# Substitutions in a minibinder against a HEPN domain-containing protein

The target was a HEPN domain-containing protein from unclassified Candidatus Bathyarchaeota.

Target sequence: MSGERVNLLKDRARVFLELAEELRGRGRLDLAMFNVDQAFQLRVKATMLRLLGVIPRIHGVRGLLGMLVRRLAPRGGDGSYELHKEV

Starting binder sequence: MEEEILEELEELFDEFIEFLETLDDEEDLLTAFERYFELRRVVTRFFDKVYDDKGGGGGDNESIISYLIEKMIEIHKLLAKKLDKYEDEEEQ

Computed backbone of the complex, before any changes:
Amino acid sequence: MSGERVNLLKDRARVFLELAEELRGRGRLDLAMFNVDQAFQLRVKATMLRLLGVIPRIHGVRGLLGMLVRRLAPRGGDGSYELHKEV
Amino acid sequence: MEEEILEELEELFDEFIEFLETLDDEEDLLTAFERYFELRRVVTRFFDKVYDDKGGGGGDNESIISYLIEKMIEIHKLLAKKLDKYEDEEEQ
């Protein structure tokens, strides 16, 4: 069930973020940043799974964002593409 | 100077938090993801510079990096909360 997989990804993202907070408090700043990045990648994948029904195999936040932009842009018209350009 | 970069980052963090508080549609979500990516990129470049230049950083830089990571965590939590709300409304 995709809803259960979405929740699993969100839970994993939350755990990575909790680990990042603990590692930051211990002064392990490189490990903390790694866990923040892992948390964000998983959270984006959860959103993509929820909205698109698939988990893309693209690694890296920029690639995931590009796929999300193409899928969330209005499908019926390129005219609303202008909203995307403001960023 | 690193202090000028930090001031720019703090402004970007404050603007992003305010933006997230008003976020309410999917176009804003795309903007939120792009802004998070930009903040992460700047934070990562600052982090790499500190460790490359000093072989482990000085005390002041570690405090700044720790603060930046704390802010990234805060922003993640706010973004996740907004994404949860949007996704729940899509399901309902």
């Amino acid at each position: 069930m995709s809803g259960e997989r979405v929740n699993l990804l969100k839970d994993r993202a939350r755990v990575f973020l909790e680990l990042a907070e603990e590692l930051r408090g211990r002064g392990r700043l490189d490990l903390a940043m790694f866990n923040v990045d892992q948390a964000f990648q998983l959270r984006v994948k959860a959103t993509m799974l929820r909205l698109l029904g698939v988990i893309p195999r693209i690694h890296g936040v920029r690639g995931l964002l590009g796929m999300l932009v193409r899928r969330l842009a209005p499908r019926g018209g390129d005219g609303s593409y202008e909203l995307h350009k403001e960023v | 100077m690193e202090e000028e970069i930090l001031e720019e980052l703090e402004e970007l963090f404050d603007e992003f938090i305010e933006f997230l508080e008003t976020l309410d549609d999917e176009e804003d979500l795309l903007t939120a993801f792009e802004r998070y990516f930009e903040l992460r990129r700047v934070v990562t470049r600052f982090f790499d510079k500190v460790y490359d230049d000093k072989g482990g950083g000085g005390g002041d830089n570690e405090s700044i990096i720790s603060y930046l990571i704390e802010k990234m965590i805060e922003i993640h939590k706010l973004l996740a909360k907004k994404l949860d709300k949007y996704e729940d409304e899509e399901e309902q």

Every structure and outcome here came from computation, and none was measured.

## L79F, Y86R and D88N

Let's begin on the binder's third helix, with L79F, Y86R and D88N. Leu79 only grazed the target's Phe40, Tyr86 grazed its Leu51, and Asp88 had no steady partner.

Predicted binding was about the same, so the starting design stayed. Phe79 settled against target Phe40, while Arg86 and Asn88 made no lasting contact. Elsewhere, packing on target Leu65 and Met33 was lost, perhaps cancelling the gain.

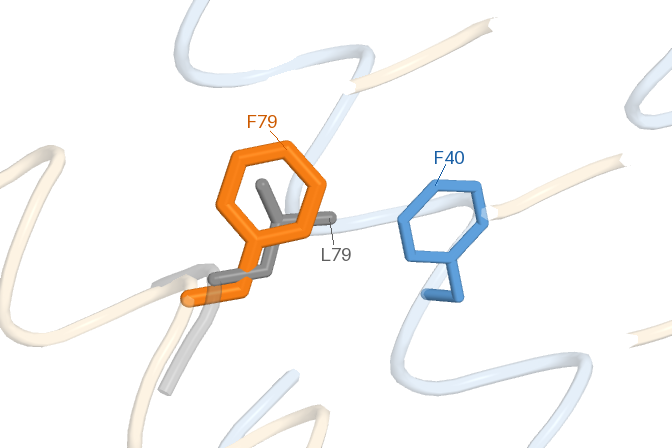
L79F beside target Phe40, with the old side chain in gray, the new one in orange and the target in blue. Throughout, dashed lines are the polar contacts of just the one model drawn; the description keeps to bonds found in a majority of the models.

## I69V and H76F

Next came I69V and H76F on the same helix. Ile69 sat among the target's Arg24, Leu29, Ala32 and Met33, and His76 lay against its Leu17, Ala39 and Phe40.

By the model, this variant was about as likely to bind, and it was not kept. Val69 reached only target Arg24 and Met33, whereas Phe76 held the histidine's partners and added target Arg43. Reduced packing at one site may have balanced extra packing at the other.

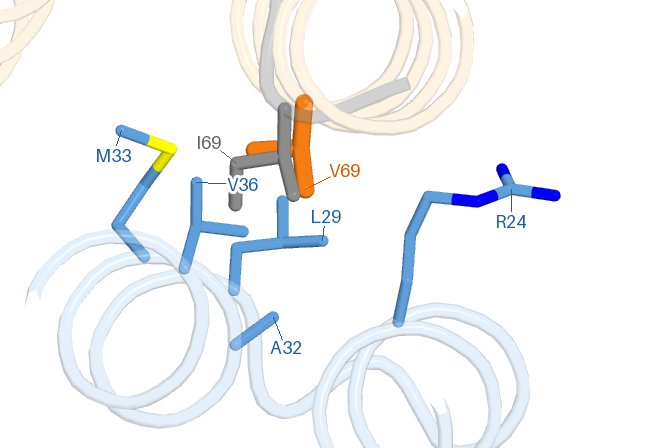
I69V among target Arg24, Leu29, Ala32 and Met33.

## F37L and I69F

Here I69F enlarged that same isoleucine, while F37L trimmed a second-helix residue that rested on target Val61 and Arg62.

Predicted binding was much weaker, and both were dropped. Leu37 traded target Arg62 for Leu65, and Phe69 spread onto target Ala20 and Val36. Nearby, binder Glu70 came off target Arg24, and binder Ile73 off target Leu17. The larger ring may have displaced its neighbours, though F37L could also have been responsible. Notice that a wider reach did not mean a better fit.

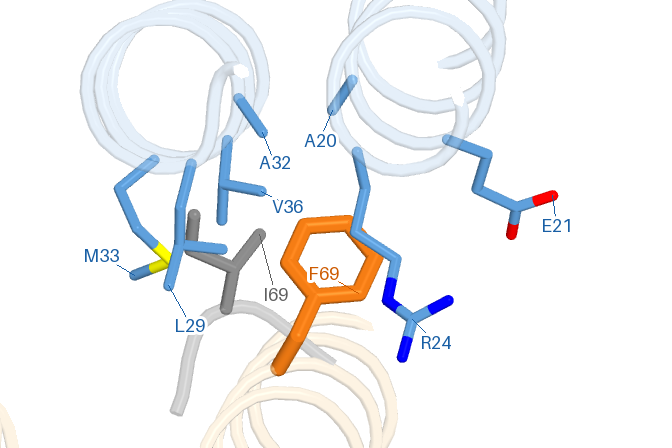
I69F with target Ala20, Arg24, Leu29, Met33 and Val36.

## L30P, E70Y and E91F

This variant combined L30P, E70Y and E91F. Leu30, on the second helix, lay against target Leu68, Val69 and Leu72. Glu70 leaned on target Arg24, and Glu91, in the binder's tail, formed a salt bridge with target Arg50.

The substitutions left predicted binding essentially unchanged and were not retained. Pro30 still touched target Val69 and Leu72, and the new rings lay against the same arginines as before. Proline usually strains a helix, but this position apparently accommodated it, and the tail's salt bridge seemed dispensable.

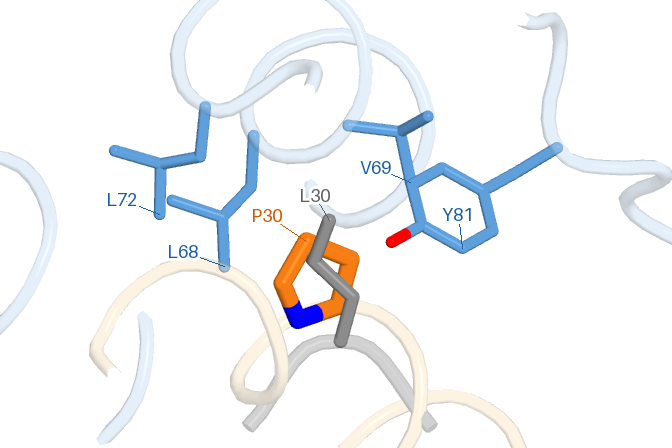
L30P facing target Leu68, Val69 and Leu72.

## V43A, Y86F and E91Q

Now consider V43A, Y86F and E91Q. Val43, on the second helix, touched target Met33, Tyr86 brushed target Leu51, and Glu91 paired with target Arg50.

Predicted binding hardly moved, and the starting design remained the best design so far. Ala43 and Phe86 had no steady partners, while Gln91 stayed against target Arg50 without the charge pairing. Those lost interactions probably contributed little.

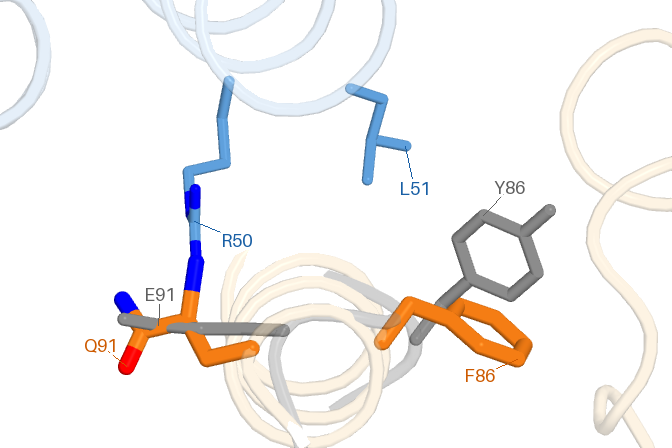
E91Q and Y86F near target Arg50 and Leu51.

## L30K, K77N and L83R

L30K, K77N and L83R each altered a charge. Leu30 faced target Leu68, Val69 and Leu72. On the third helix, Lys77 touched target Leu17 and bridged to its Glu21, and Leu83 rested on target Arg43.

The model made this variant far less likely to bind, and it was discarded. It could not be placed reliably on the target, so its contacts were unknown. Any of the changes might have hurt: a charge in a hydrophobic patch, a lost salt bridge, or an arginine beside another arginine.

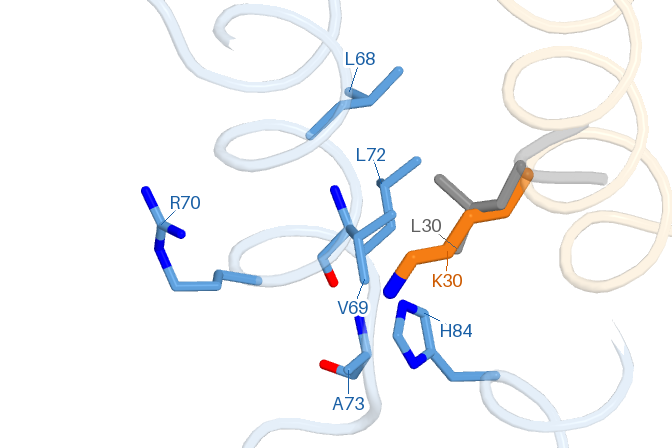
L30K near target Leu68, Val69 and Leu72, with the variant laid onto the earlier design's pose.

## Y36I and D84W

Y36I replaced a second-helix tyrosine lying on target Phe40, and D84W replaced a third-helix aspartate that bridged to target Lys10 and Arg43.

Together they were predicted to impair binding severely, and neither was kept. The binder shifted: Ile36 still met target Phe40, but binder Phe33 left it, and Trp84 merely skimmed target Arg43. Putting a bulky neutral ring where an acid had met positive charges was a plausible cause, although Y36I could not be excluded.

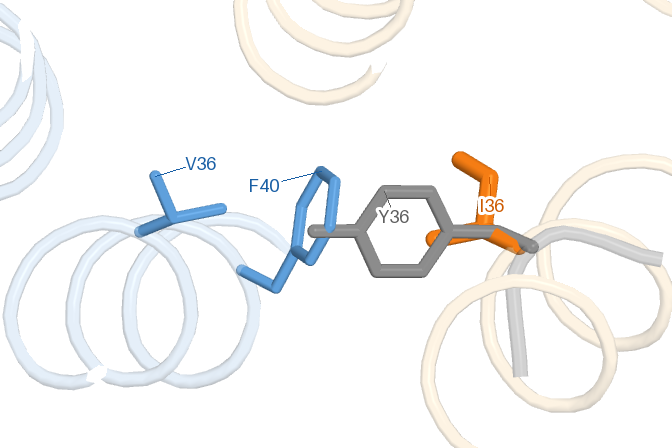
Y36I beside target Val36 and Phe40.

## L30I and H76L

L30I and H76L revisited two hydrophobic sites. Leu30 contacted target Leu68, Val69 and Leu72, and His76 contacted target Leu17, Ala39 and Phe40.

Predicted binding was stronger, and this became the best design so far, with both substitutions carried forward. Each new residue kept its predecessor's partners, and binder Phe47 exchanged target Leu29 for Met33, so the contacts offered little explanation. Leucine may have suited the nonpolar patch better than polar histidine or bulkier phenylalanine, but its effect could not be separated from that of L30I.

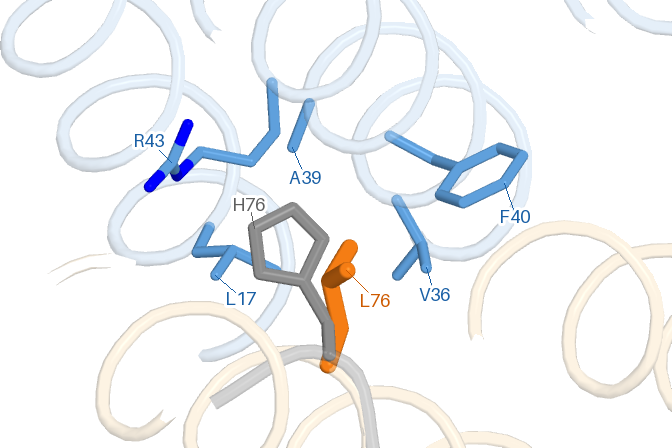
H76L among target Leu17, Ala39 and Phe40.

## I69L and I73K

I69L and I73K changed residues one helical turn apart. Ile69 occupied the patch around target Leu29 and Ala32, and Ile73 nestled among target Leu17, Ala20, Glu21 and Val36.

Binding was predicted to be far weaker, and the pair was rejected. No trustworthy arrangement of the complex emerged. Lysine seemed the likelier culprit, since its charge would have entered a mostly nonpolar site despite the nearby glutamate. Leucine's different branching could also have mattered.

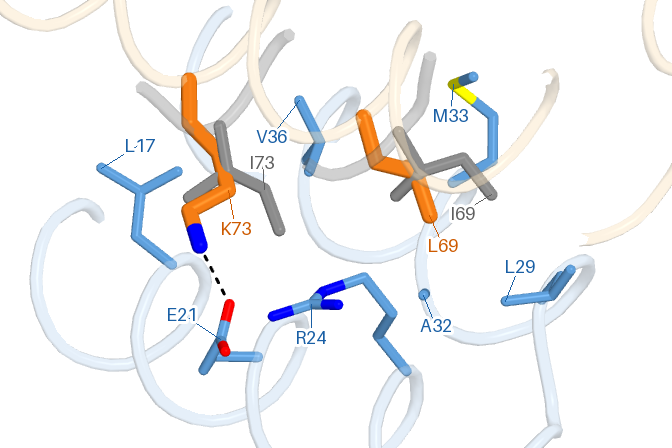
I69L and I73K with target Leu17, Glu21, Leu29, Ala32 and Val36.

## E26L and R40A

Back on the second helix came E26L and R40A. Glu26 lightly touched target Leu51 and Leu72, while Arg40 lay on target Met33 and bridged to its Asp37.

The variant was predicted to bind about as well as the best design so far, which stayed in place. Leu26 packed against the target's Leu72 and Leu83, and Ala40 scarcely reached its Met33. Either the salt bridge was worth little, or the new hydrophobic contacts made up for it.

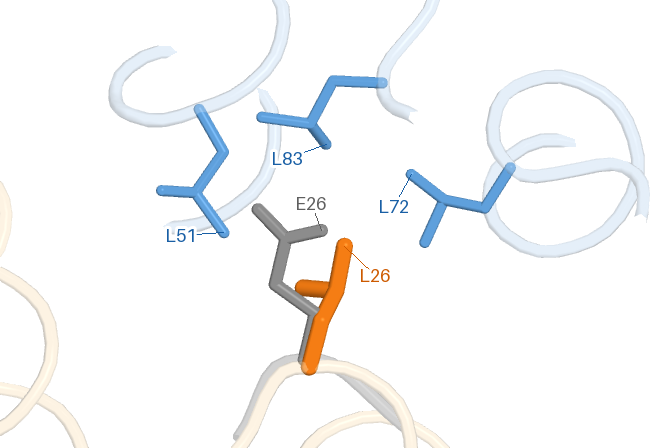
E26L near target Leu51, Leu72 and Leu83.

## E62T, E70T and D84G

E62T, E70T and D84G each removed an acid from the third helix. Glu62 grazed target Leu29, Glu70 rested on target Arg24, and Asp84 paired with target Lys10 and Arg43.

This set was predicted to impair binding and was dropped. Thr62 remained marginal and Thr70 hydrogen-bonded to target Arg24, but Gly84 could form no salt bridges. Binder Lys77 also lost its bridge to target Glu21. Taken with D84W, this suggested that the acid at position 84 mattered, though it was never changed alone.

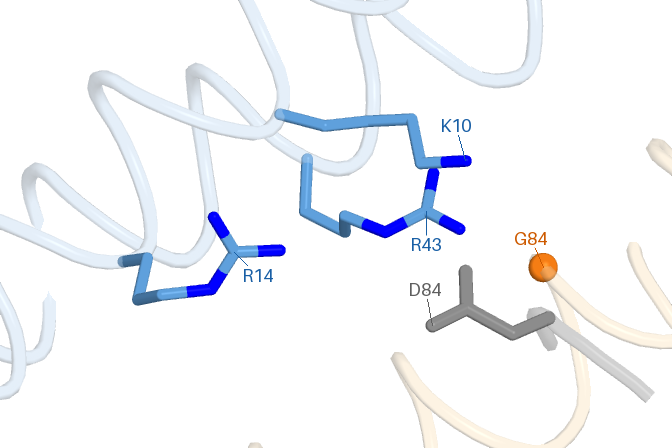
D84G facing target Lys10, Arg14 and Arg43.

## E26Y, R40L and I65R

Then came E26Y, R40L and I65R. Glu26 hovered by target Leu51 and Leu72, Arg40 met target Met33 and paired with its Asp37, and Ile65, early in the third helix, touched target Leu29.

By the model, the variant was more likely to bind, and all three substitutions entered the best design so far. Tyr26 hydrogen-bonded to target Arg50 and lay on its Leu51. Leu40 packed against target Asp37, and Arg65 kept target Leu29 while bridging to its Asp30. Tyrosine and arginine each combined packing with a polar interaction, which may explain the gain, but no substitution was isolated.

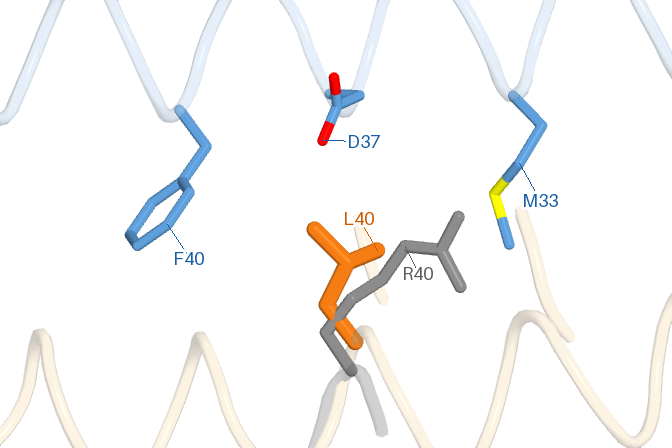
R40L beside target Met33, Asp37 and Phe40.

## K77I and E90F

K77I and E90F made two charged third-helix residues hydrophobic. By now Lys77 only brushed target Leu17, and Glu90 formed a salt bridge with target Arg50.

Predicted binding became much weaker, so neither was adopted. The model found no dependable placement from which to read contacts. Losing the acid opposite target Arg50 may have been costly. Then again, the earlier variant that replaced Lys77 had fared similarly, so the lysine might have mattered too.

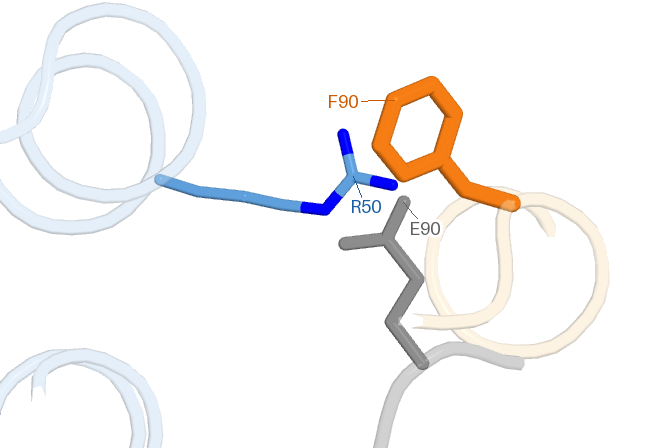
E90F beside target Arg50, with the variant superimposed on the earlier design's pose.

## D14E and T44H

D14E altered a first-helix residue with no steady target contact, and T44H altered a second-helix residue that just reached target Met33.

There was no appreciable change in predicted binding, and the pair was left behind. Glu14 remained unengaged. His44 packed on target Met33 and Asp37 and hydrogen-bonded to the latter. Perhaps that bond only repaid the cost of taking polar groups out of water.

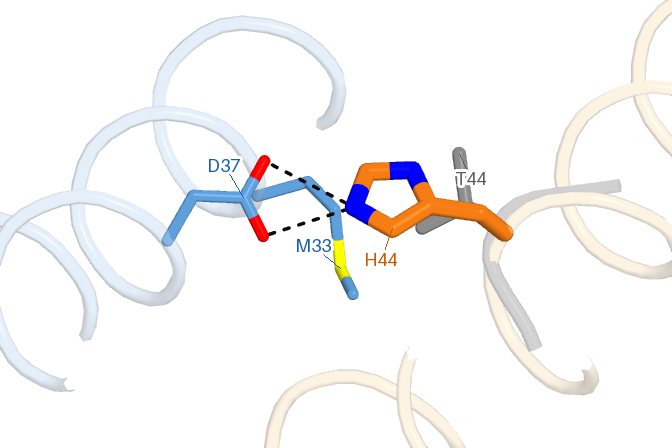
T44H next to target Met33 and Asp37.

## D60E, E62I and E87I

D60E, E62I and E87I spanned the third helix. Asp60 had no steady partner, and Glu62 touched target Leu29. Glu87 bridged to target Lys10 and Arg43, hydrogen-bonded to its Thr47 and lay against its Arg50.

Weaker binding was predicted, and the best design so far stood. Ile87 touched only target Leu51, while Ile62 stayed on target Leu29 and Glu60 stayed free. Binder Asp88 and Glu91 gained bridges to target Arg50, but these apparently could not replace the network around Glu87.

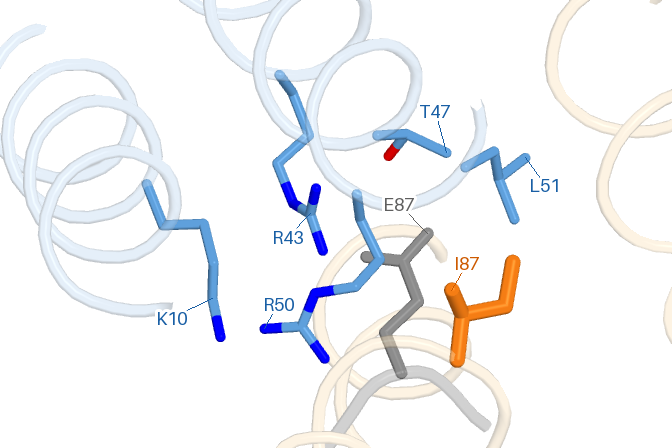
E87I among target Lys10, Arg43, Thr47, Arg50 and Leu51.

## T44W and E87T

With T44W and E87T, a large ring replaced the threonine grazing target Met33, and a small polar residue replaced the glutamate linking target Lys10, Arg43, Thr47 and Arg50.

The pair was predicted to impair binding greatly and was not kept. Trp44 packed on target Met33. Thr87 hydrogen-bonded to target Lys10 and touched its Thr47 and Arg50, but the salt bridges were gone. Position 87 probably needed charge as well as polarity, though the tryptophan's bulk may have added to the damage.

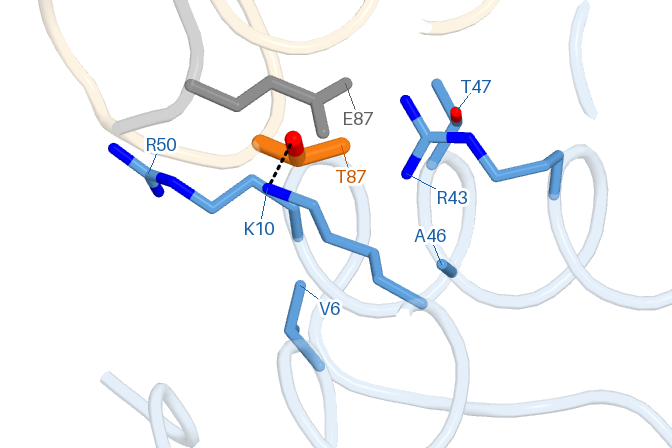
E87T with target Lys10, Arg43, Thr47 and Arg50.

## F37M and E70Y

F37M changed a residue that by now touched target Phe40, Val61, Arg62 and Leu65, and E70Y changed one that lay on target Arg24 and formed a salt bridge with it.

Predicted binding held roughly level, and neither was carried forward. Met37 lost only target Val61, and Tyr70 still rested on target Arg24, while binder Lys77 regained its bridge to target Glu21. Flexible methionine seemed an adequate stand-in for the ring.

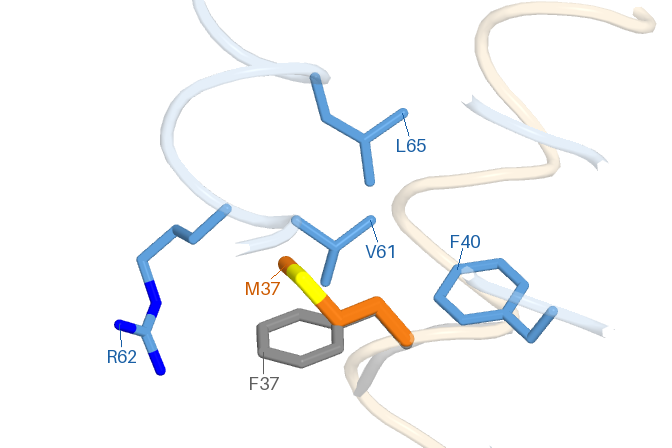
F37M against target Phe40, Val61, Arg62 and Leu65.

## The design with E26Y, L30I, R40L, I65R and H76L

The overall best design carried these five substitutions, and its predicted binding was stronger than that of the starting design. In a confidently modelled interface, its second and third helices lay against the target's helices.

Final sequence: MEEEILEELEELFDEFIEFLETLDDYEDLITAFERYFELLRVVTRFFDKVYDDKGGGGGDNESIRSYLIEKMIEILKLLAKKLDKYEDEEEQ

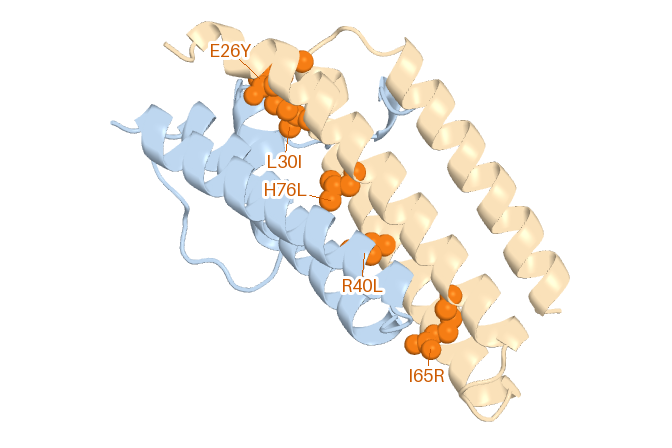
The final complex, with the target in pale blue, the binder in pale orange and the substituted side chains as orange spheres.

So what did this target want from a binder? Substitutions always came in groups, so the lessons for single positions were inferences.

First, the predictions favored a hydrophobic core. On the binder's second helix, Ile30, Phe33, Tyr36 and Phe37 covered the target surface around Phe40, Leu65, Leu68 and Leu72. On its third, aliphatic Ile69, Ile73 and Leu76 followed the target from Leu29 and Ala32 to Leu17 and Phe40. Valine at 69 and methionine at 37 appeared tolerable.

Second, they favored acids at binder positions 84 and 87, facing target Lys10 and Arg43, and possibly at 90, facing target Arg50. At the edges, they favored binder Tyr26 and Arg65, which could both pack and make polar bonds, in combination with Leu40. Binder positions 70, 86 and 91 seemed more forgiving.

Finally, the predictions argued against lysine at binder positions 30 and 73, a large ring at 69, and removing the acid at 84 or 87. Replacing binder Lys77 or putting arginine at 83 also warranted caution. The favored pattern was nonpolar side chains of fitting size in the middle, with complementary charges at the ends.